# Fitting a minibinder to a molybdenum cofactor guanylyltransferase

A tryptophan sits on a helix near the end of the molybdenum cofactor guanylyltransferase from Nocardioides, offering a broad aromatic face to a binding partner. The site around it also takes in a glycine-rich loop and a run of prolines. That surface is the target for our 94-residue helical minibinder.

The target sequence, which may be one domain of the protein: MPTPTTGPNGPRLAAVVLAGGTGERLGGVDKAALVLDGSTLLERALAAVRDADEVLVVGPAAAPRPPTSRPVTWTHEQPPGGGPAAGLLAGVDALAGRPDLVVVLAVDMPRVSHRTVRRLVAGVDAADGAVLVDADGRRQTLAAVYRWQSLQDARPADPAAEHGLPVRRLVARLRLHEVPVVGDEAHDVDTWDDLGPGSRANPSAPPFNDLM

The starting binder: SDDDLTEEQKKKRVEMAYFLALHNSSSVVASLPPSPKKDKLIKEFKKELGDLLKKMPGMSLKEQNKALIKLGKKHLFKLYRLKIEQAEEAEAAQ

Predicted structure:
Amino acid sequence: MPTPTTGPNGPRLAAVVLAGGTGERLGGVDKAALVLDGSTLLERALAAVRDADEVLVVGPAAAPRPPTSRPVTWTHEQPPGGGPAAGLLAGVDALAGRPDLVVVLAVDMPRVSHRTVRRLVAGVDAADGAVLVDADGRRQTLAAVYRWQSLQDARPADPAAEHGLPVRRLVARLRLHEVPVVGDEAHDVDTWDDLGPGSRANPSAPPFNDLM
Amino acid sequence: SDDDLTEEQKKKRVEMAYFLALHNSSSVVASLPPSPKKDKLIKEFKKELGDLLKKMPGMSLKEQNKALIKLGKKHLFKLYRLKIEQAEEAEAAQ
């Protein structure tokens, strides 16, 4: 029999948004505060997960925090620098509720949208989760929906083993349905050119040397 | 880390931080309607950036990079806060 995944109220949904990491090729700024088409990457991720009842944002402990258009709880892994799986699990641990499903989204894929997340939620069905798959066949484990219980069952017995753990290893034994990308949903922001045509050579910007 | 960077790489980071601050400002400003609050924020940013640029020859490249990132974030957060406030006001007026 198929496992019911949606009723009148649907599964309870939470989100863990990974906002940590620096744009090394972008001058070392926080990626969450980068702007694409007038919106910060953090706000674009928040829009994508707007169906979530609770949103955890995993980012650096240090203030100041970017403004957000909806309530979020900020957290981080301890000790710092544990990598994305440690960050994800710190976010899960900070949830006040106990959701059925957890949306996991890194801010550096800003074209992942609300429609993308809906497809992922629908794609879970009877599996442990659903994961976006790019045109090259690579699973985007930080653009995914996981069953909360399946994530908990997959954790290392020793919490110290979470640090340095690749996300692909954390979820390796989960049964994940693959959801193909539509268009450029999985493109990430890592370089100046990823911010759009002409960003590096904005014709309205004064030359740097003229301002010196 | 900055300790591992060549001097040329450090110069590139400063240049990129400068242009990224301008990119972020320009992108958010284009998404906002005209208002005195917006004009004030833009004027404030231009003054603070000009003052920083005058001081930068006396600063290390690491200090220059940090100062540009800090100023760019300060301005961006103020602009984006205005954007959120205006969206909330428009929603309440419906």
């Amino acid at each position: 029999m198929p496992t019911p995944t949606t009723g009148p109220n649907g599964p309870r949904l939470a989100a863990v948004v990974l906002a940590g990491g620096t744009g090394e090729r972008l001058g070392g700024v926080d990626k969450a505060a980068l702007v694409l088409d007038g919106s910060t990457l953090l706000e674009r991720a928040l829009a994508a997960v707007r169906d979530a009842d609770e949103v955890l944002v995993v980012g650096p402990a240090a203030a100041p925090r970017p403004p957000t258009s909806r309530p979020v709880t900020w957290t981080h892994e301890q000790p710092p620098g544990g990598g994305p799986a440690a960050g994800l699990l710190a976010g899960v641990d900070a949830l006040a509720g106990r959701p059925d499903l957890v949306v996991v989204l890194a801010v550096d894929m800003p074209r992942v949208s609300h429609r993308t997340v809906r497809r992922l939620v629908a794609g879970v069905d009877a599996a442990d989760g659903a994961v976006l798959v790019d045109a090259d066949g690579r699973r985007q484990t930080l653009a995914a929906v996981y069953r909360w219980q399946s994530l908990q069952d997959a954790r290392p017995a020793d919490p110290a083993a979470e640090h340095g753990l690749p996300v692909r290893r954390l979820v390796a034994r989960l049964r994940l349905h693959e959801v193909p990308v539509v268009g450029d949903e999985a493109h990430d922001v890592d370089t100046w050119d990823d911010l759009g045509p002409g960003s590096r050579a904005n014709p309205s910007a004064p030359p740097f040397n003229d301002l010196m | 880390s900055d300790d591992d960077l060549t001097e040329e790489q450090k110069k590139k980071r400063v240049e990129m931080a400068y242009f990224l601050a301008l990119h972020n400002s320009s992108s958010v400003v284009a998404s906002l309607p005209p208002s005195p609050k917006k004009d004030k924020l833009i004027k404030e940013f231009k003054k603070e950036l000009g003052d920083l640029l005058k001081k930068m020859p006396g600063m290390s490249l690491k200090e220059q990079n940090k100062a540009l990132i800090k100023l760019g974030k300060k301005h961006l957060f103020k602009l984006y806060r205005l954007k959120i406030e205006q969206a909330e006001e428009a929603e309440a007026a419906q």

Every structure and binding outcome here is a computer prediction, with nothing measured in the lab. A script picks the mutations, and each mutant is built from and compared with the best design so far, its parent.

## 1. What do M16Q and I69N do together?

Binder M16, on helix 1, rests against target L26, while I69, on helix 3, touches target V29. With both turned into polar amides, the mutant is a far poorer predicted binder, and the model cannot place it reliably. Losing hydrophobic cover over this loop is a plausible cause, though neither mutation can be blamed individually.

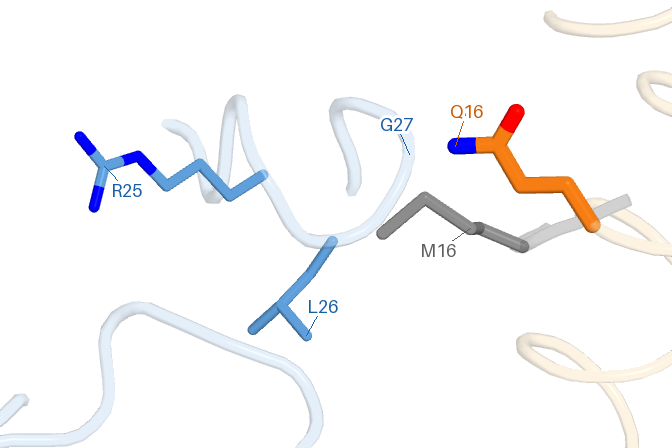
M16Q laid onto the parent's pose near target R25, L26 and G27, with the old side chain gray, the new one orange and target residues blue. In every panel, a dashed line is a polar contact in that particular model; some don't hold up in repeat predictions, and the text doesn't count them.

## 2. How does L20I compare with the parent?

Binder L20, on helix 1, nestles among target L26, V29 and W192. Swapping it for its isomer makes the design far more likely to bind, by the model, and L20I is carried forward.

I20 keeps V29 and W192 but trades L26 for L34. Elsewhere, binder R13 reaches target G27, binder L22 meets target A201, and binder N24 adds a hydrogen bond to the target backbone at A33. Branching closer to the main chain may let the helix settle more snugly.

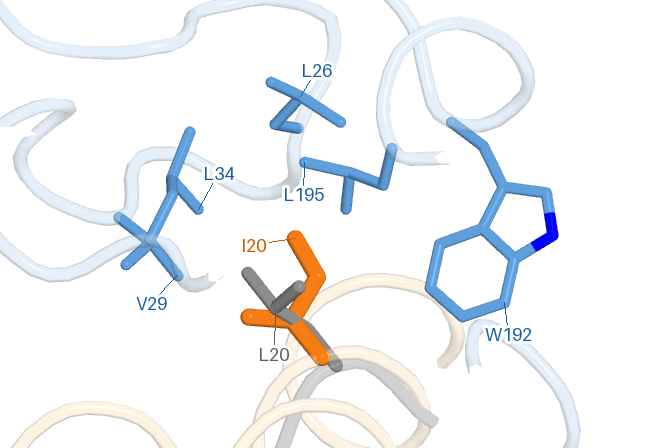
L20I among target L26, V29, L34, W192 and L195.

## 3. What happens with H23S?

In the parent, helix 1 residue H23 hydrogen-bonds to the target backbone at V35, G198 and S199, and leans on W192 and L195. Serine is predicted to be strongly deleterious, leaving no dependable bound structure. It can form hydrogen bonds, but is probably too short to reach the same partners or fill the ring's space.

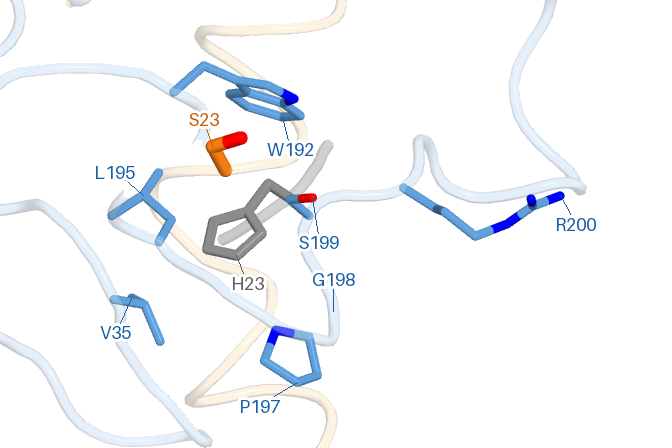
H23S laid onto the parent's pose, near target V35, W192, L195, G198 and S199.

## 4. How does N24F fare?

Binder N24, next along the helix, lies against target V35 and hydrogen-bonds to the backbone of A33 and V35. The phenylalanine mutant ranks far lower, and its position on the target is uncertain. A phenyl ring cannot replace the amide's hydrogen bonds, and its bulk may also keep the helix away from the target's main chain.

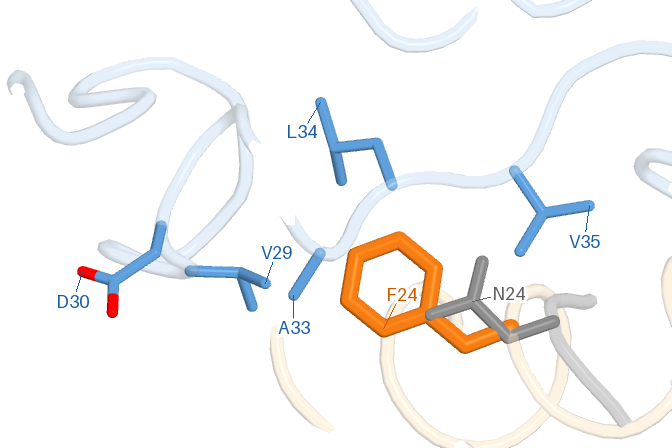
N24F laid onto the parent's pose, beside target A33, L34 and V35.

## 5. What comes of pairing V28T with K83N?

Binder V28, on helix 1, touches target V35, and K83, on helix 3, hydrogen-bonds to the backbone of target G38. The pair is predicted to be very harmful, and no convincing complex emerges. Threonine puts a hydroxyl into a nonpolar contact, while asparagine lacks lysine's reach. Either or both could be responsible.

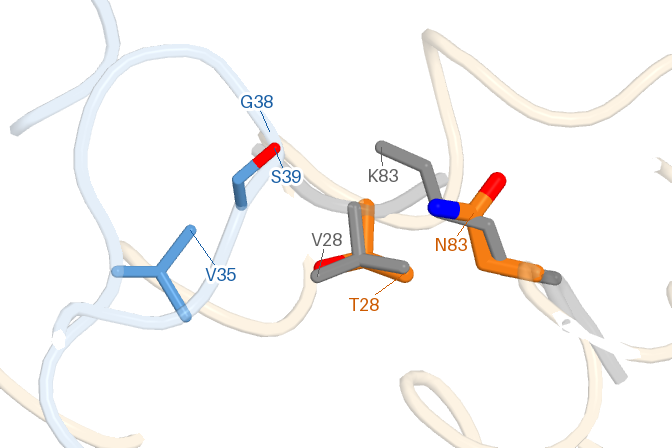
V28T and K83N laid onto the parent's pose, with target V35, G38 and S39.

## 6. What does H23Y do?

Tyrosine puts a larger ring in place of binder H23, which bonds to the target backbone alongside W192 and L195. The result is a much poorer predicted binder that the model cannot dock with confidence. Aromatic character is evidently not enough: tyrosine's hydroxyl lies farther out than histidine's nitrogens and probably misses their partners.

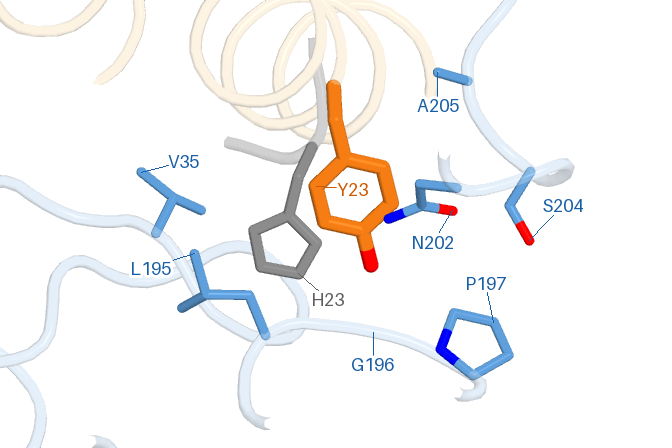
H23Y with target V35, L195, G196 and P197.

## 7. What is the effect of L76A?

Binder L76 extends from helix 3 to target A33, V35 and T40. Trimming it to alanine leaves the design far less likely to bind, by the model, with no trustworthy pose. A lone methyl group would presumably leave a gap where leucine covers these small target residues.

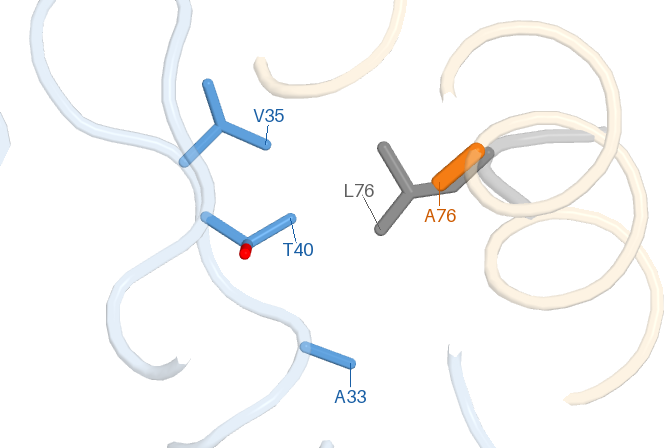
L76A laid onto the parent's pose, facing target A33, V35 and T40.

## 8. Where does V28N rank?

This time binder V28, which touches target V35, changes alone. The asparagine mutant ranks far lower and has no well-defined placement. A polar amide seems a poor partner for the target's valine, so even this small hydrophobic contact appears to matter.

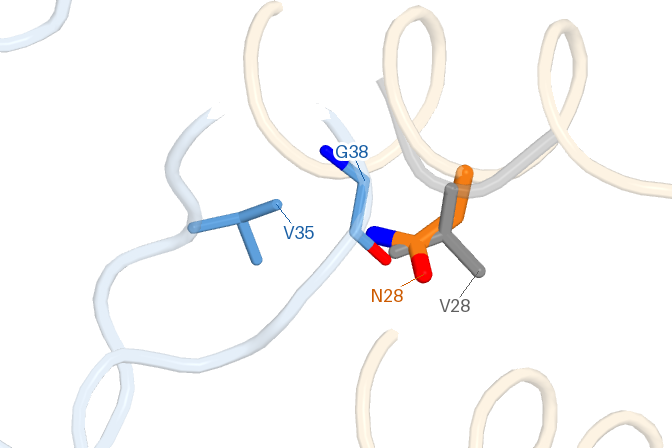
V28N laid onto the parent's pose, near target V35 and G38.

## 9. And what about V28F?

Phenylalanine keeps binder position 28 hydrophobic while enlarging the side chain that meets target V35. It is predicted to be highly deleterious, again without a reliable complex. Taken with the asparagine and threonine mutants, this suggests that the spot calls for something both nonpolar and compact.

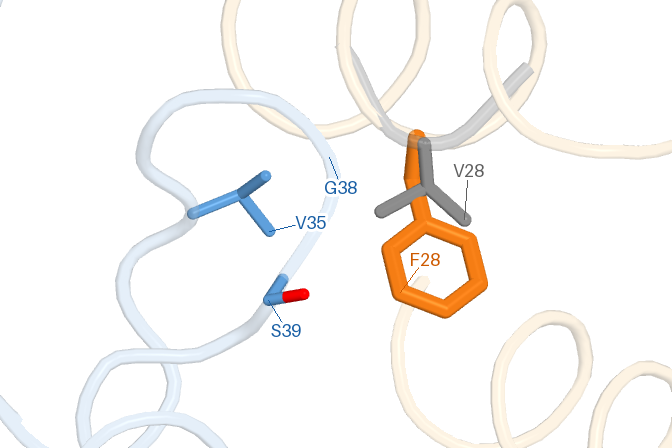
V28F beside target V35, G38 and S39.

## 10. What follows from F19L?

Binder F19, on helix 1, lies against target W192 and A201. Leucine gives a better predicted binder, so F19L joins L20I in the parent.

L19 keeps the tryptophan contact and lets go of A201. The contacts alone do not explain the gain, although a smaller aliphatic side chain may fit more easily against the indole ring.

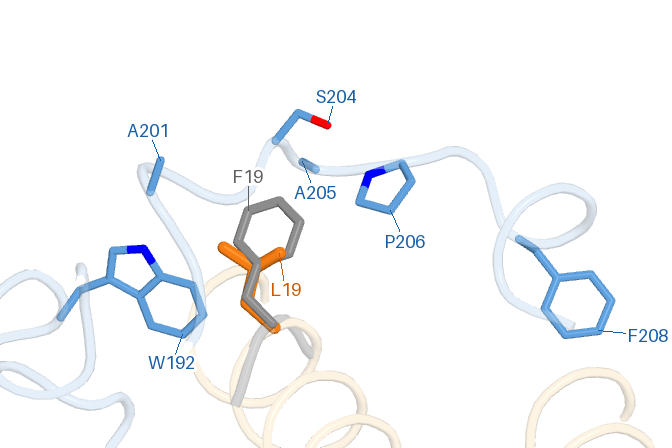
F19L with target W192, A201, A205 and F208.

## 11. How do I20L and K46L combine?

Binder I20, which touches target V29, L34 and W192, returns to leucine. So does the comparison change when K46, a helix 2 residue with no consistent target partner, also becomes leucine? The double mutant ranks far lower than the parent.

L20 touches the same residues as I20, and L46 finds target F208. However, the binder moves on the target, losing the hydrogen bond from its N65 to target G27 and the contact from its K73 to target A33. This agrees with the earlier preference for isoleucine, but K46L may contribute too.

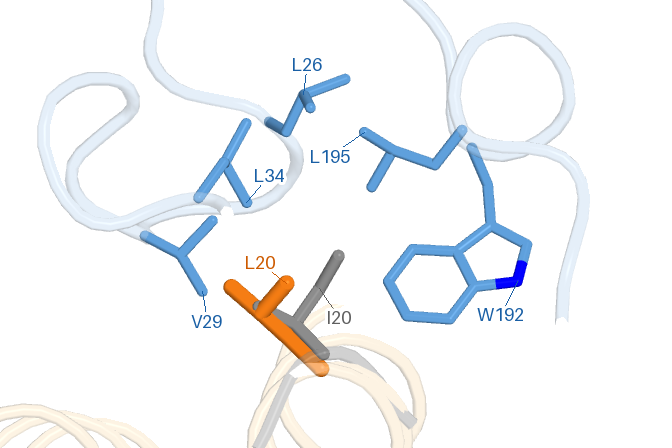
I20L among target L26, V29, L34, W192 and L195.

## 12. What difference does F77H make?

Binder F77, on helix 3, stretches along target P64, R65, P66 and P67. Histidine is predicted to be neutral, and the parent keeps phenylalanine.

H77 touches only P66 and P67, and binder L53 separates from target F208. Flat rings often sit well against prolines, so a smaller ring may preserve the useful part of the contact.

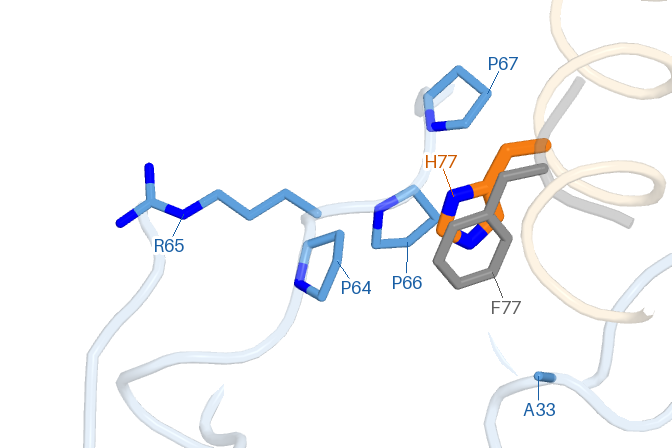
F77H along target P64, R65, P66 and P67.

## 13. How does the model respond to L22F?

In the current parent, helix 1 residue L22 makes no lasting contact with the target. With phenylalanine there, the model finds binding far less likely.

F22 reaches target N202, A205 and P206, and binder N24 picks up target L34. Meanwhile binder L53, I69 and K73 lose target F208, G28 and A33, respectively. The ring may win its contacts near the target's tail at the expense of the fit elsewhere.

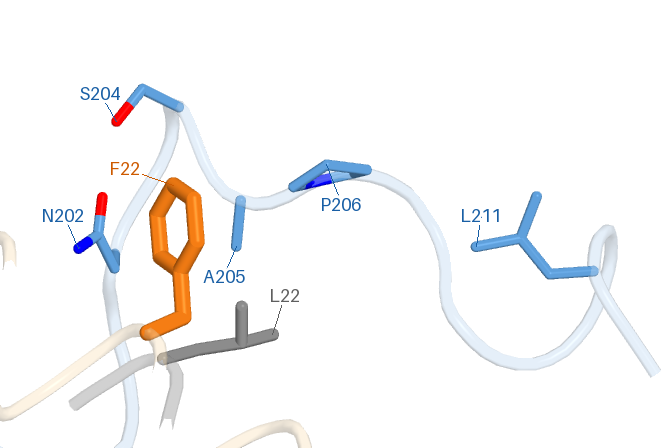
L22F near target N202, A205 and P206.

## 14. What is the result of H23E?

Binder H23 now hydrogen-bonds to the backbone of target V35 and touches W192 and L195. The glutamate mutant is a far poorer predicted binder.

E23 meets W192 and S199 but loses L195 and the V35 bond. Binder S27 also parts from target V35, and binder K73 from target A33. As with serine and tyrosine, the replacement seems unable to match histidine's combination of shape and hydrogen bonding.

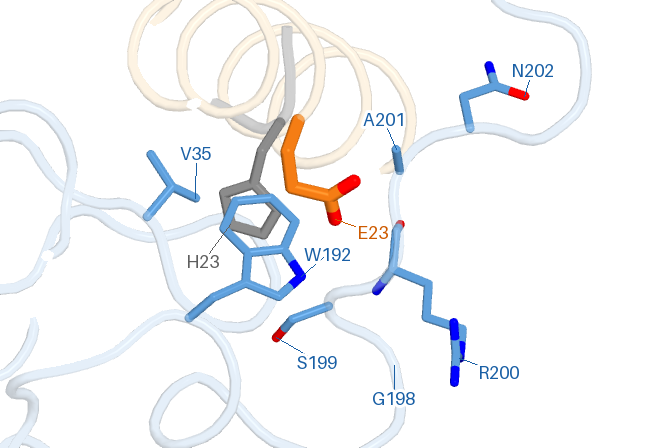
H23E with target V35, W192 and S199.

## 15. How does N65E turn out?

Binder N65, on helix 3, hydrogen-bonds to the backbone of target G27. Glutamate is predicted to be harmful, though less severely than the other losses so far.

E65 bonds to the backbone of G28 instead, while binder L53, K73 and L76 lose target F208, A33 and T40, respectively. The longer side chain may nudge the helix, and its negative charge may be unwelcome on a loop that carries target D30.

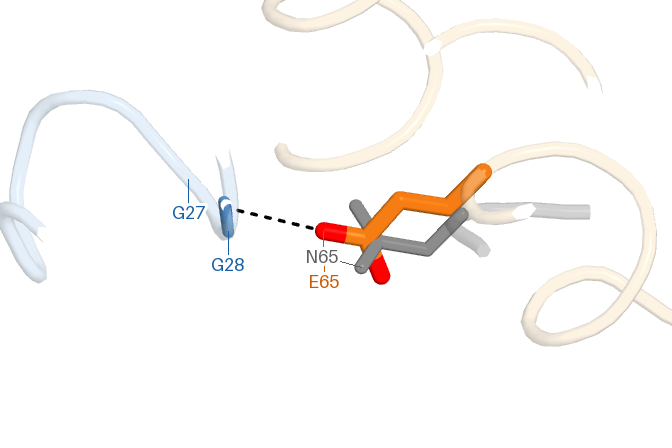
N65E beside target G27 and G28.

## 16. What do S25V and K73Y do as a pair?

Binder S25, on helix 1, has no regular target contact. K73, on helix 3, forms a salt bridge with target D30 and touches A33. Together the mutations are predicted to be beneficial, and both are carried forward.

V25 still has no regular partner. Y73 lies against target V29, A33 and P64 and hydrogen-bonds to the backbone of D30. Binder S27 loses its bond to target G38, binder L53 leaves F208, and binder I69 leaves V29. Tyrosine's wider coverage could outweigh these losses and the missing salt bridge, but neither mutation is tested alone.

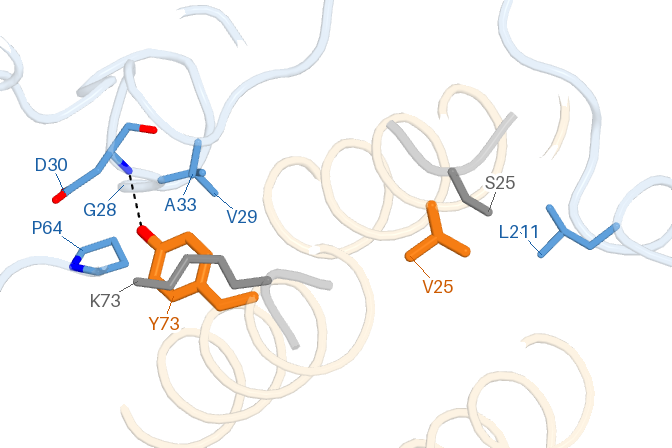
K73Y and S25V, with target V29, D30, A33, P64 and L211.

## 17. Where does F77R leave the design?

Arginine replaces the binder ring that runs along target P64 through P67. This mutant ranks far lower.

R77 retains only P67, and the interface rearranges. Binder A30, I69 and Y80 gain target P206, V29 and P67, while binder L19, L76 and Y80 lose target W192, A33 and S39. Since histidine is tolerated, a ring seems to suit these prolines better than a flexible cation, which target R65 might also repel.

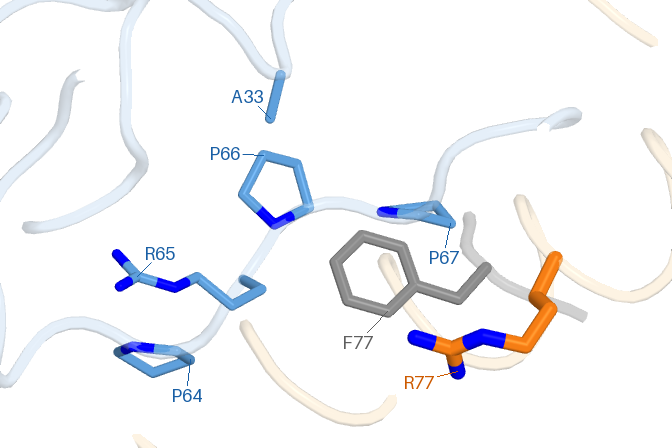
F77R along target P64, R65, P66 and P67.

## 18. What does L49I change?

Binder L49 sits on helix 2 without a persistent target contact. Isoleucine is predicted to be harmless but no improvement, so leucine stays. I49 likewise finds no stable partner, which probably explains why this isomer swap matters so little next to the one at position 20.

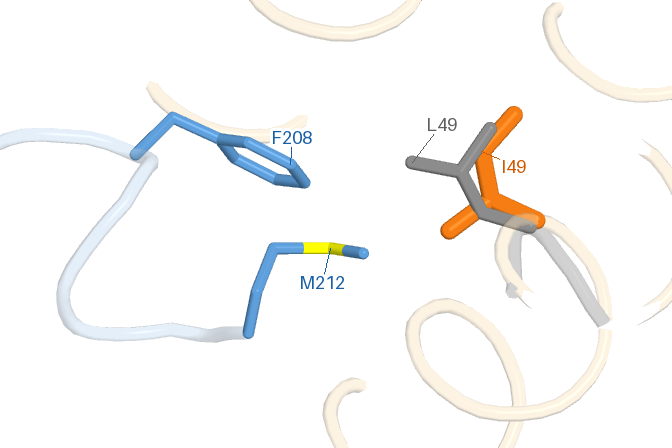
L49I with target F208 and M212.

## What this target wants from a binder

The best design carries F19L, L20I, S25V and K73Y, and is a far better predicted binder than the start, with a confidently modelled interface.

Its sequence is: SDDDLTEEQKKKRVEMAYLIALHNVSSVVASLPPSPKKDKLIKEFKKELGDLLKKMPGMSLKEQNKALIKLGYKHLFKLYRLKIEQAEEAEAAQ

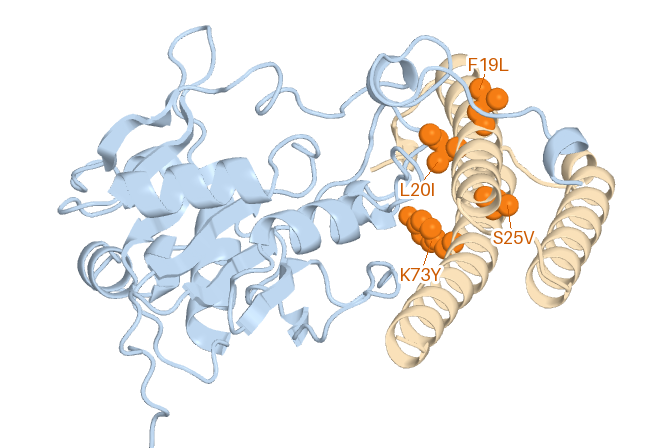
The whole final complex, with the target pale blue, the binder pale orange and side chains that differ from the start shown as orange spheres.

On binder helix 1, the predictions favor closely fitted aliphatic side chains: leucine at 19 against target W192, isoleucine at 20 between that tryptophan and the loop at L26 and V29, and valine at 28 against V35. They also favor histidine at 23 and asparagine at 24, which both hydrogen-bond to the target backbone at V35.

On helix 3, they favor asparagine at 65 for target G27, leucine at 76 over A33 and V35, and a ring at 77 along the prolines. Tyrosine at 73, which pairs hydrophobic contact with a backbone bond, has support only in combination with valine at 25.

The predictions argue against phenylalanine at binder positions 22, 24 and 28, a polar residue at 28, glutamate at 65, alanine at 76, arginine at 77 and every tested replacement for H23. Making 16 and 69 polar together is also disfavored. Overall, they favor snug nonpolar contacts arranged around well-placed hydrogen bonds to the target's backbone.